Mutations in a minibinder against H/ACA ribonucleoprotein complex subunit 2

The target is eukaryotic H/ACA ribonucleoprotein complex subunit 2.

Target sequence: MKRKTENEHQTDSSKKAKVDSDEFEKRLAFVQPFAQPLAGKKLTKRLFKLMELASEMKMLRRGVKEVVKALRKGEKGICVLAGDVTPFDVISHIPVFCEENEVLYCYVVDKASLGLASKTKRPTSVVFIPVAVKQKAEKHYVKCEKDLIQLVPVKTT

Starting binder sequence: QKEINLKDMSEEEFIKYLKRIEKFYEKYLEKYFDKGNYRLFERLFNKYLKVMKMIIESYKKLQ

In silico complex, binder last:
Amino acid sequence: MKRKTENEHQTDSSKKAKVDSDEFEKRLAFVQPFAQPLAGKKLTKRLFKLMELASEMKMLRRGVKEVVKALRKGEKGICVLAGDVTPFDVISHIPVFCEENEVLYCYVVDKASLGLASKTKRPTSVVFIPVAVKQKAEKHYVKCEKDLIQLVPVKTT
Amino acid sequence: QKEINLKDMSEEEFIKYLKRIEKFYEKYLEKYFDKGNYRLFERLFNKYLKVMKMIIESYKKLQ
């Protein structure tokens, strides 16, 4: 079965890759099948704002090595992964570590946008927002927590 | 690291990719069952089942 392509061979592409309607839909096609739970547009914007605040506070952790280190120490917070990272093995252990430590996590659609939100031009596969950020950016942190709880299935126990 | 385009995979290549994901979950399922962490076992088992369903669906497409 072949999927019909849409009219996407147009002129200039957008110069700024942000969370907008057309860019979001185009990037969904490259999301890994098991990049779940996946943040929608609203939650993605909220997470990116919280990441900006965390980065300004010099509290944002970026990259697999730094995030694994934080999780191994038992740090609490929010973990945000890129859904288009291939192969699966690159970041697959991070959700498991989050489950072990009861850390909220989700995927956003792409590593380029995650990098930009982290104030770097390099694609970023994963970031970690420590709970200490909540003390200084409570409003933004709590909004993300509420959205993530709804996104991740609630335990029945 | 080389980017992989899932759209360009043959069904056979996709099954091989899914089987690698299956082995990843089997490793952690075994670990947490042995440790008695049945809460985490159940959460990972649900992810494992989704992978198995996708493998079955992919085999059906080959037939």
């Amino acid at each position: 079965m072949k999927r019909k392509t849409e009219n996407e061979h147009q002129t200039d592409s957008s110069k700024k890759a942000k969370v907008d309607s057309d860019e979001f839909e185009k990037r969904l096609a490259f999301v890994q099948p098991f990049a779940q739970p996946l943040a929608g547009k609203k939650l993605t914007k909220r997470l990116f704002k919280l990441m900006e605040l965390a980065s300004e506070m010099k509290m944002l952790r970026r990259g697999v090595k730094e995030v694994v280190k934080a999780l191994r120490k038992g740090e609490k917070g929010i973990c945000v992964l890129a859904g288009d990272v291939t192969p699966f093995d690159v970041i697959s252990h991070i959700p498991v570590f989050c489950e072990e430590n009861e850390v909220l996590y989700c995927y956003v659609v792409d590593k380029a946008s995650l990098g930009l939100a982290s104030k770097t031009k390099r694609p970023t596969s994963v970031v970690f927002i420590p709970v200490a950020v909540k003390q200084k950016a409570e409003k933004h942190y709590v909004k993300c927590e509420k959205d993530l709880i709804q996104l991740v299935p609630v335990k029945t126990t | 690291q080389k980017e992989i385009n899932l759209k360009d995979m043959s069904e056979e290549e996709f099954i091989k990719y899914l089987k690698r994901i299956e082995k990843f979950y089997e490793k952690y399922l075994e670990k947490y069952f042995d440790k008695g962490n049945y809460r985490l076992f159940e959460r990972l088992f649900n992810k494992y089942l989704k992978v198995m369903k996708m493998i079955i669906e992919s085999y059906k497409k080959l037939q």

All structures and binding effects described here are computational predictions, and none was measured experimentally.

In trial 1, the Tyr25Asp+Tyr32Asn change is predicted to hurt binding. In the starting design, the first baseline, binder Tyr25 rests against target Phe88, while Tyr32 lies against target Val96 and Glu100 and hydrogen-bonds to the latter. The variant cannot be placed reliably on the target. Short polar side chains probably cannot cover the surface these rings do, and the baseline stands.

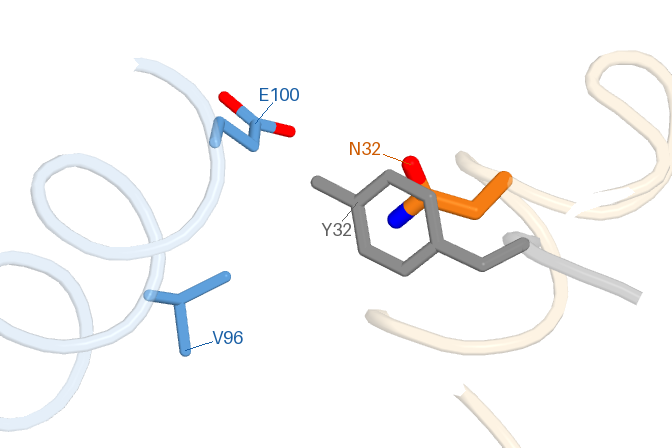
Tyr32Asn near target Val96 and Glu100, with the variant laid onto the earlier pose and the old side chain in gray, the new one in orange and target residues in blue. Here and below, any dashes link polar atoms that lie close in one sampled model; some don't hold up in repeat predictions, and the text doesn't count them.

In trial 2, adding Leu40Met+Arg43Lys to the binder should make binding much tighter. Met40 keeps the leucine's contacts with target Glu99 and Glu100 and also reaches Val96, while Lys43 preserves the arginine's salt bridge to Glu99. Binder Leu44 now meets Val96 too, although Ile4 and Lys31 lose interactions. Better nonpolar coverage of Val96 may explain the gain, but neither mutation is tested alone. Both enter the baseline.

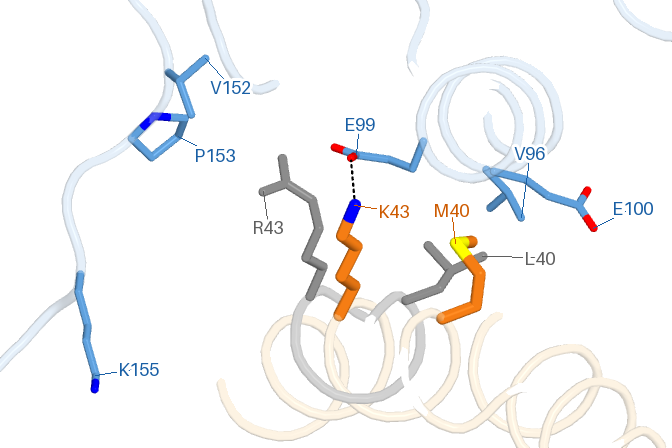
Leu40Met+Arg43Lys, with target residues including Val96, Glu99 and Glu100.

In trial 3, carrying Lys7Pro+Lys50Leu, the binder is predicted to bind more weakly than the baseline. Pro7 meets target Ala29 and Phe30, where the lysine had no steady partner, and Leu50 settles against target Phe34, which Lys50 only grazed. Binder Leu18 also gains Phe34, while Met40 loses Val96. These mostly added contacts do not explain the decline, and the pair is dropped.

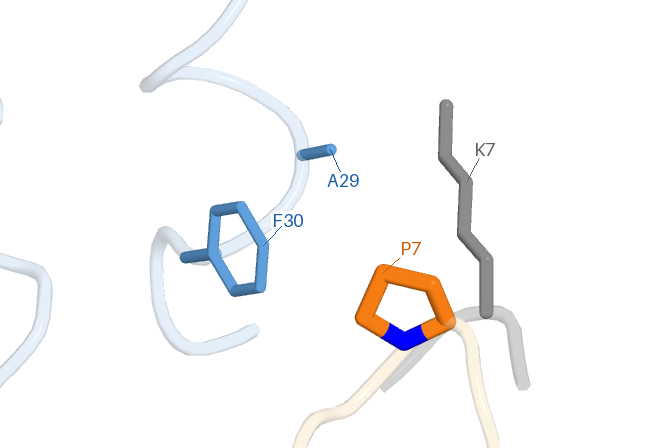
Lys7Pro beside target Ala29 and Phe30.

In trial 4, with Ile21Ala+Met40Gln, the modelled complex seems far more loosely bound. In the baseline, binder Ile21 sits against target Phe34 and Phe88, and Met40 spans target Val96, Glu99 and Glu100. No dependable binding geometry emerges for the variant. Alanine removes nonpolar bulk and glutamine adds polarity, so both hydrophobic patches may suffer. Neither mutation is kept.

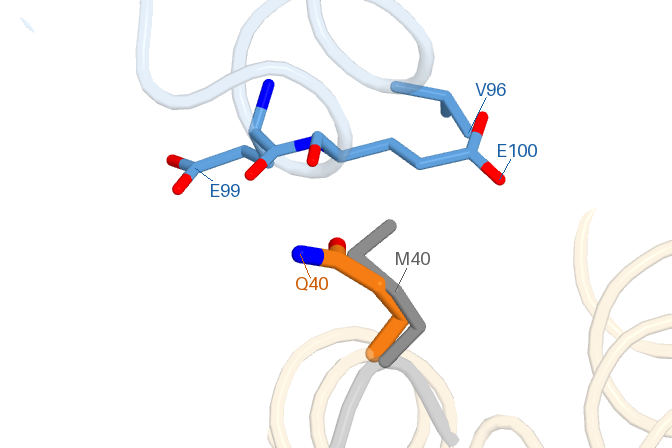
Met40Gln near target Val96, Glu99 and Glu100, with the variant laid onto the earlier pose.

In trial 5, under Leu6Val+Tyr17Met, the interface is expected to become much weaker. Binder Leu6 normally touches target Gln32 and Pro33. Tyr17 lies against target Pro33 and Pro87 and hydrogen-bonds to Gln32 and the Phe88 backbone. The variant's position on the target is uncertain, but methionine lacks the tyrosine's ring and hydroxyl, and valine has less reach than leucine. The baseline is retained.

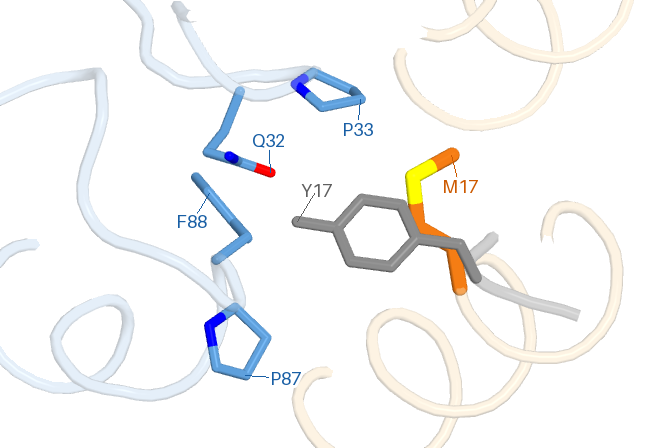
Tyr17Met near target Gln32, Pro33, Pro87 and Phe88, with the variant laid onto the earlier pose.

In trial 6, the Glu3Leu+Phe24His variant shows sharply reduced predicted binding. Binder Glu3 forms salt bridges with target Arg27 and Lys111, despite a nearby like charge on Asp84, and Phe24 lies across target Asp89, Ser92, His93 and Val96. The variant finds no trustworthy placement. Leucine cannot pair with a charge, and the smaller, more polar histidine may cover this target helix poorly. Both are discarded.

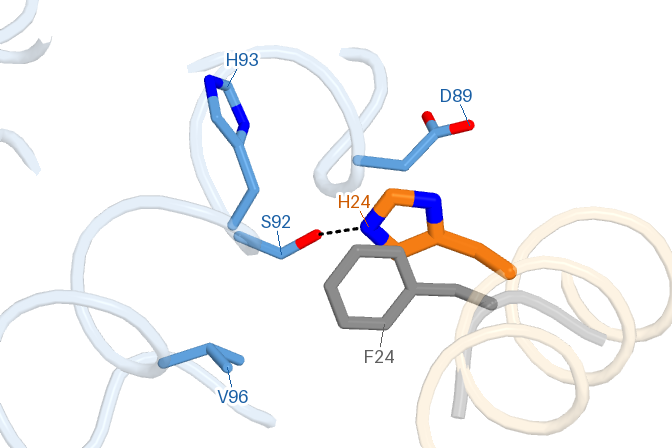
Phe24His with target Asp89, Ser92, His93 and Val96.

In trial 7, the Lys50Leu+Ser58Lys change is predicted to help. Leu50 contacts target Pro153, and Lys58 reaches target Pro33, where the serine had no stable contact. The binder shifts: Ile4 regains target Thr86 and Pro87 and Tyr25 meets Phe88, while Leu6 and Tyr17 release Gln32 and Ile21 leaves Phe34. Since Lys50Leu also appears in the weaker trial 3 variant, its partner mutation seems to matter. Both are carried forward.

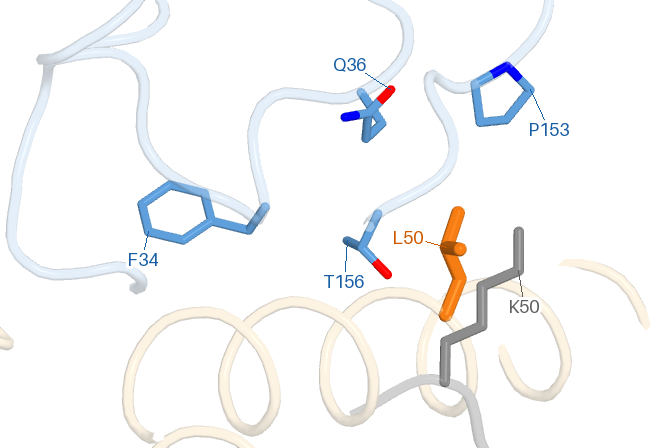
Lys50Leu with target Phe34, Gln36, Pro153 and Thr156.

In trial 8, adding Glu57Thr+Lys58Ile should make binding weaker. Binder position 57 has no consistent target contact with either side chain, whereas Ile58 loses the lysine's contact with target Pro33. The shorter, branched isoleucine probably cannot reach that far, so being more hydrophobic offers it no advantage. The baseline does not change.

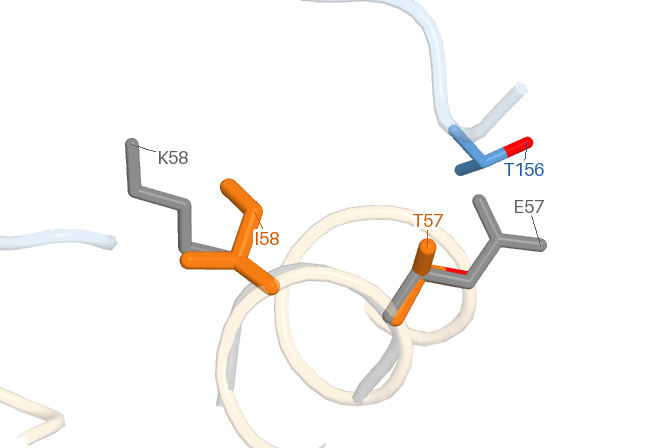
Glu57Thr+Lys58Ile near target Thr156, with the old binder laid onto the new pose.

In trial 9, carrying Ile21Gln+Leu50Gln, the binder is predicted to be far weaker than the baseline. Gln21 gives up target Phe88 and only brushes Asp89 and Ser92, while Gln50 leaves target Pro153 for a marginal contact with Phe34. The binder moves, gaining contacts around target Pro33 and Phe34 but pulling its Phe24 and Tyr25 off Phe88. Polar amides seem ill suited to these nonpolar sites, and the pair is set aside.

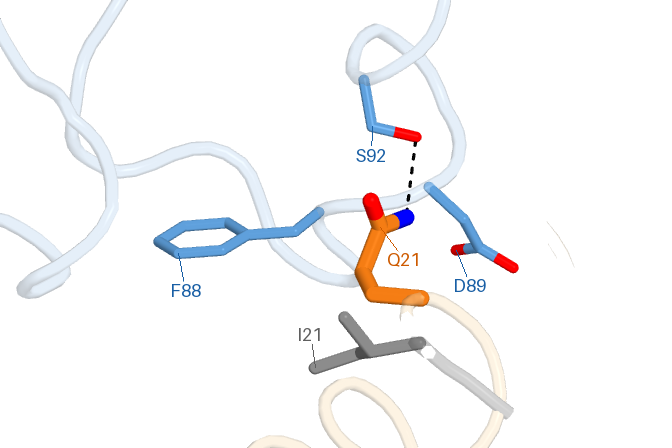
Ile21Gln with target Phe88, Asp89 and Ser92.

In trial 10, with Tyr28Phe+Arg39Asn, the modelled complex seems about as tightly bound as before. Phe28 keeps target Val96 and adds His93, while Asn39 forfeits the arginine's salt bridge to target Glu102. Binder Glu3 loses its salt bridge to target Lys111, and Ile4 loosens its hold on the Thr86 and Pro87 loop. The Tyr28 hydroxyl and Arg39 charge look dispensable, unless gains and losses cancel. The baseline stays.

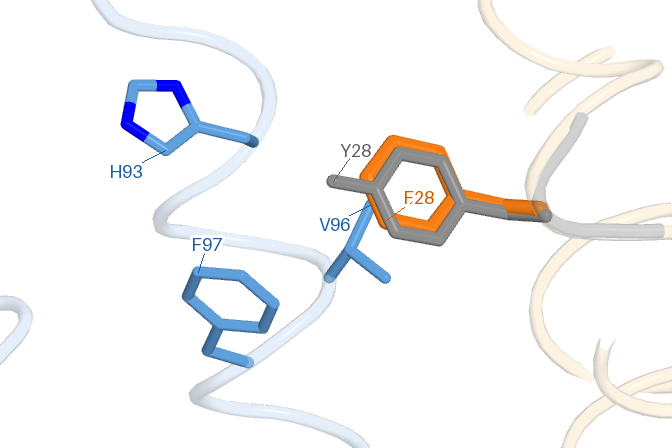
Tyr28Phe with target His93, Val96 and Phe97.

In trial 11, under Val51Gly+Ile55Leu, the interface is expected to become stronger. Gly51 gives up the valine's packing against target Phe34 and Phe88, but Leu55 covers Phe34 as well as the Pro33 that isoleucine touched. Binder Ile21 and Tyr25 also gain Phe34, and Lys47 meets target Glu99, while a few contacts elsewhere lapse. Removing the valine may let larger side chains close around Phe34, though the two effects are not separated. Both mutations join the baseline.

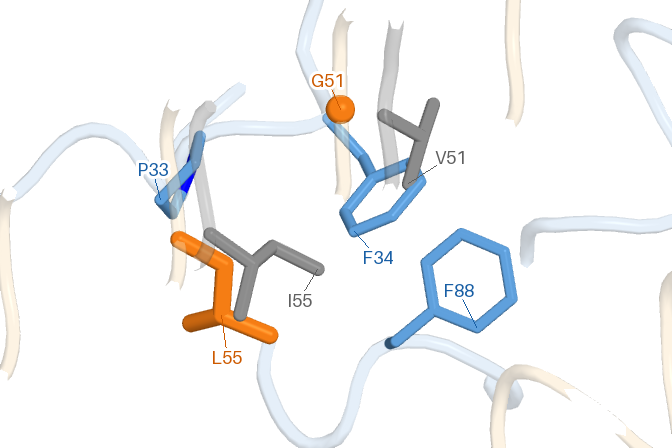
Val51Gly+Ile55Leu with target Pro33, Phe34 and Phe88.

In trial 12, the Glu3Val+Lys43Glu variant shows reduced predicted binding. Val3 loses the salt bridge to target Lys111 and only skims Thr86. Glu43 replaces a salt bridge to target Glu99 with a like charge beside it. That repulsion is a plausible cause, particularly as the Lys111 bridge disappears in trial 10 without a net cost. Neither mutation is adopted.

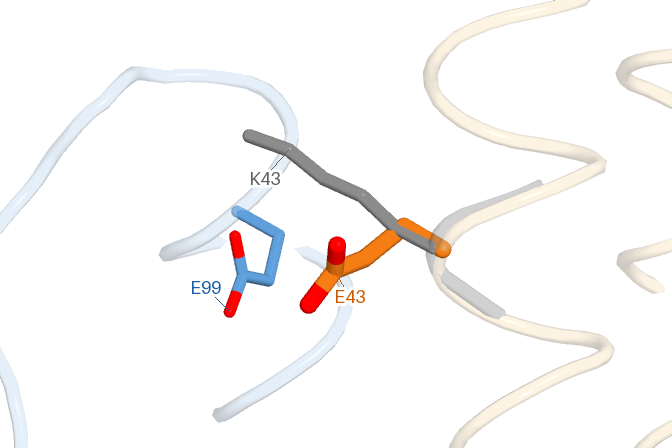
Lys43Glu beside target Glu99.

In trial 13, the Tyr32Ile+Lys58Arg change is predicted to hurt. Ile32 loses the tyrosine's contacts with target Val96 and Glu100, including the hydrogen bond. In this baseline Lys58 hydrogen-bonds to the backbone of target Ala29 and Val31; arginine keeps the Val31 bond and the Pro33 contact but misses Ala29. Binder Lys47 also trades target Glu99 and Tyr105 for the Gln36 backbone. Any of these losses could contribute, and the baseline holds.

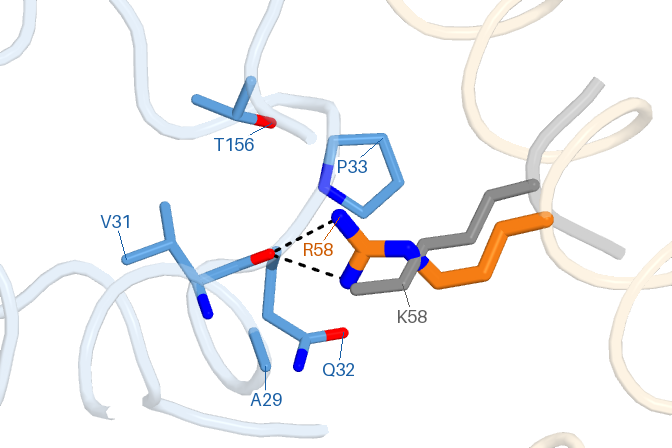
Lys58Arg with target residues including Ala29, Val31 and Pro33.

In trial 14, adding Arg20Lys+Phe24Asn should make binding much weaker. Lys20 preserves the salt bridge to target Asp89 but not the arginine's packing against Pro87 and Asp89. Asn24 barely reaches Asp89, abandoning the phenylalanine's contacts with target Phe88, Ser92, His93 and Val96. Binder Lys47 also loses its salt bridge to target Glu99. The missing ring is probably the larger cost, and the pair is rejected.

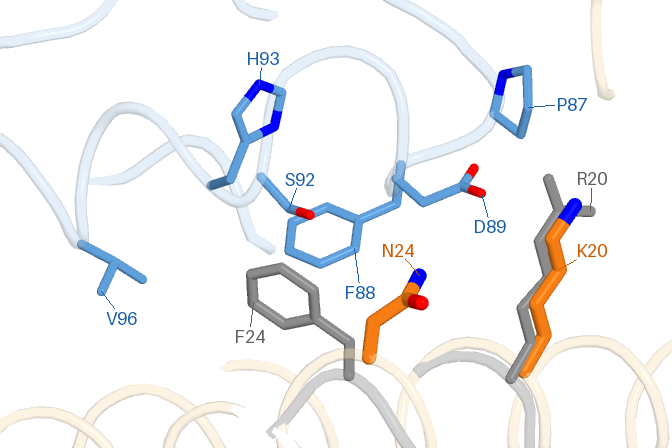
Arg20Lys+Phe24Asn with target Pro87, Phe88, Asp89, Ser92, His93 and Val96.

In trial 15, carrying Ile4Trp+Phe24Asp, the binder is predicted to be far weaker than the baseline. Trp4 still touches target Thr86 and Pro87 but lacks the isoleucine's backbone hydrogen bond to Thr86. Asp24 hydrogen-bonds to target Ser92, yet leaves Phe88, His93 and Val96 and puts a negative charge beside Asp89. One hydrogen bond seems a poor return for lost packing and added repulsion. Neither mutation is retained.

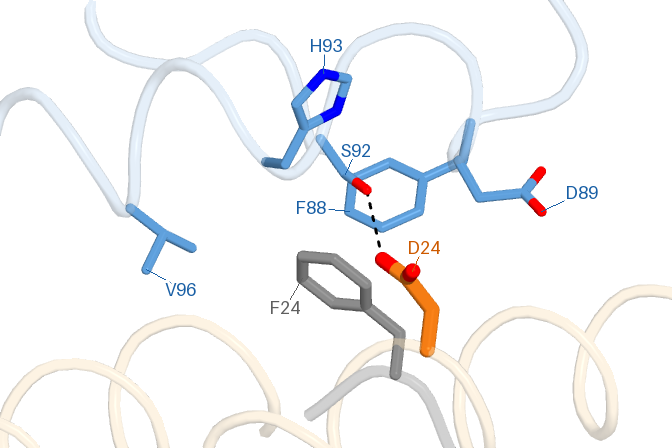
Phe24Asp with target Phe88, Asp89, Ser92, His93 and Val96.

In trial 16, with Tyr28Ile+Gly51Glu, the modelled complex seems much more loosely bound. Ile28 maintains the contact with target Val96. Glu51 presses against target Phe34, which glycine scarcely touched, and binder Ile21 and Tyr25 lose that ring. A charged side chain here may crowd out better nonpolar partners, although losing the aromatic ring at position 28 could also matter. The baseline is unchanged.

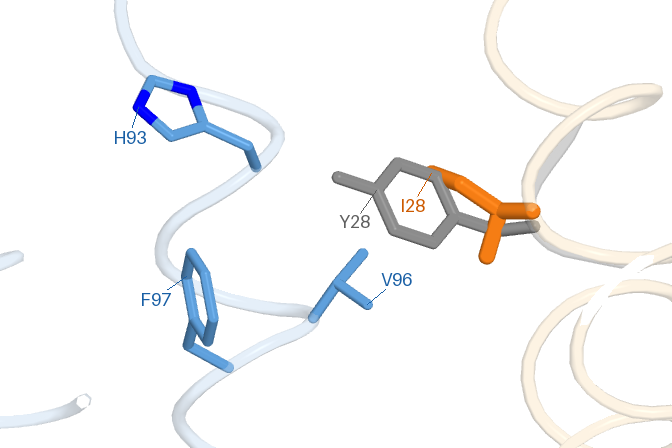
Tyr28Ile with target His93, Val96 and Phe97.

In trial 17, under Ile4Pro+Met54Ala, the interface is expected to become weaker. Pro4 loses the packing against target Thr86 and Pro87 and the backbone hydrogen bond to Thr86; proline has no amide hydrogen and constrains the loop. Binder position 54 makes only glancing contact with either side chain. Binder Lys47 also leaves target Glu99, so the cost may not be purely local. The pair is dropped.

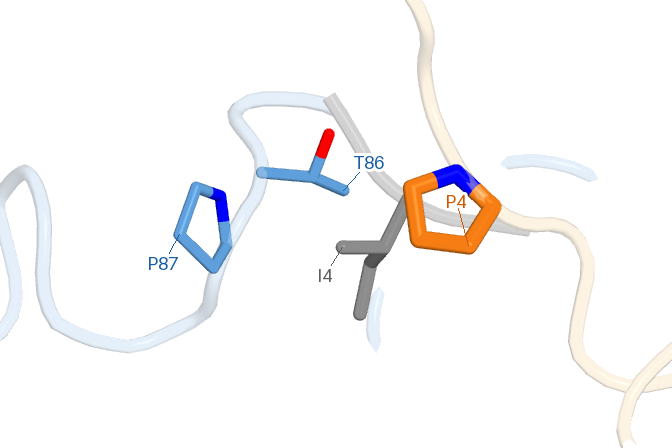
Ile4Pro with target Thr86 and Pro87.

In trial 18, the Lys2Tyr+Phe24Tyr variant shows reduced predicted binding. Tyr2, like the lysine, only grazes target Thr86 and Pro87. Tyr24 keeps target Phe88 and Ser92, adds Asp89, and hydrogen-bonds to Ser92 and the His93 backbone, but no longer packs against His93 or Val96. Accommodating the hydroxyl may draw the ring away from that surface, and the baseline is kept.

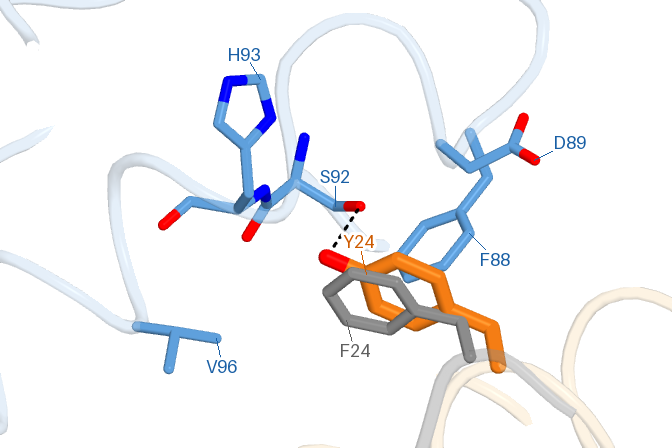
Phe24Tyr with target Phe88, Asp89, Ser92, His93 and Val96.

The best design overall is the trial 11 variant, carrying Leu40Met+Arg43Lys+Lys50Leu+Val51Gly+Ile55Leu+Ser58Lys. Its interface is modelled with confidence, and it is predicted to bind far better than the starting design.

Final binder sequence: QKEINLKDMSEEEFIKYLKRIEKFYEKYLEKYFDKGNYRMFEKLFNKYLLGMKMLIEKYKKLQ

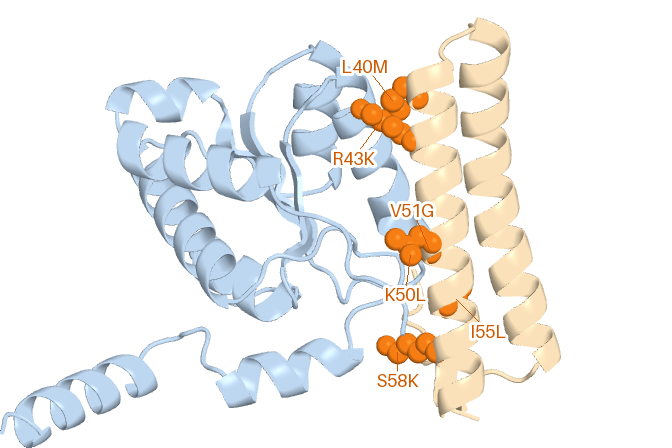
The whole final complex, with the target in pale blue, the binder in pale orange and side chains that differ from the start as orange spheres.

The predictions favor a binder that covers target Phe34, Phe88 and Val96 with nonpolar side chains, although paired mutations make each position's role an inference. On the binder's first helix, they favor phenylalanine at 24, where all four more polar replacements appear in weaker variants, along with isoleucine at 21 and an aromatic ring at 28. Tyrosines at 17, 25 and 32 add packing, with Tyr17 and Tyr32 also hydrogen-bonding to the target's Phe88 backbone and Glu100. On the second helix, they favor nonpolar residues at 40 and 50, and glycine at 51 together with leucine at 55 around target Phe34.

Around this core, the predictions favor positive binder residues facing the target's acids, with Arg20 at Asp89 and Lys43 and Lys47 at Glu99. Binder Lys58 suits target Pro33 and the neighboring backbone, and Ile4 suits the Thr86 and Pro87 loop. They disfavor negative charges beside target Asp89 or Glu99, a bulky charged residue at binder position 51, and trading hydrophobic packing for small or polar side chains at binder positions 21 and 24, even when new hydrogen bonds form.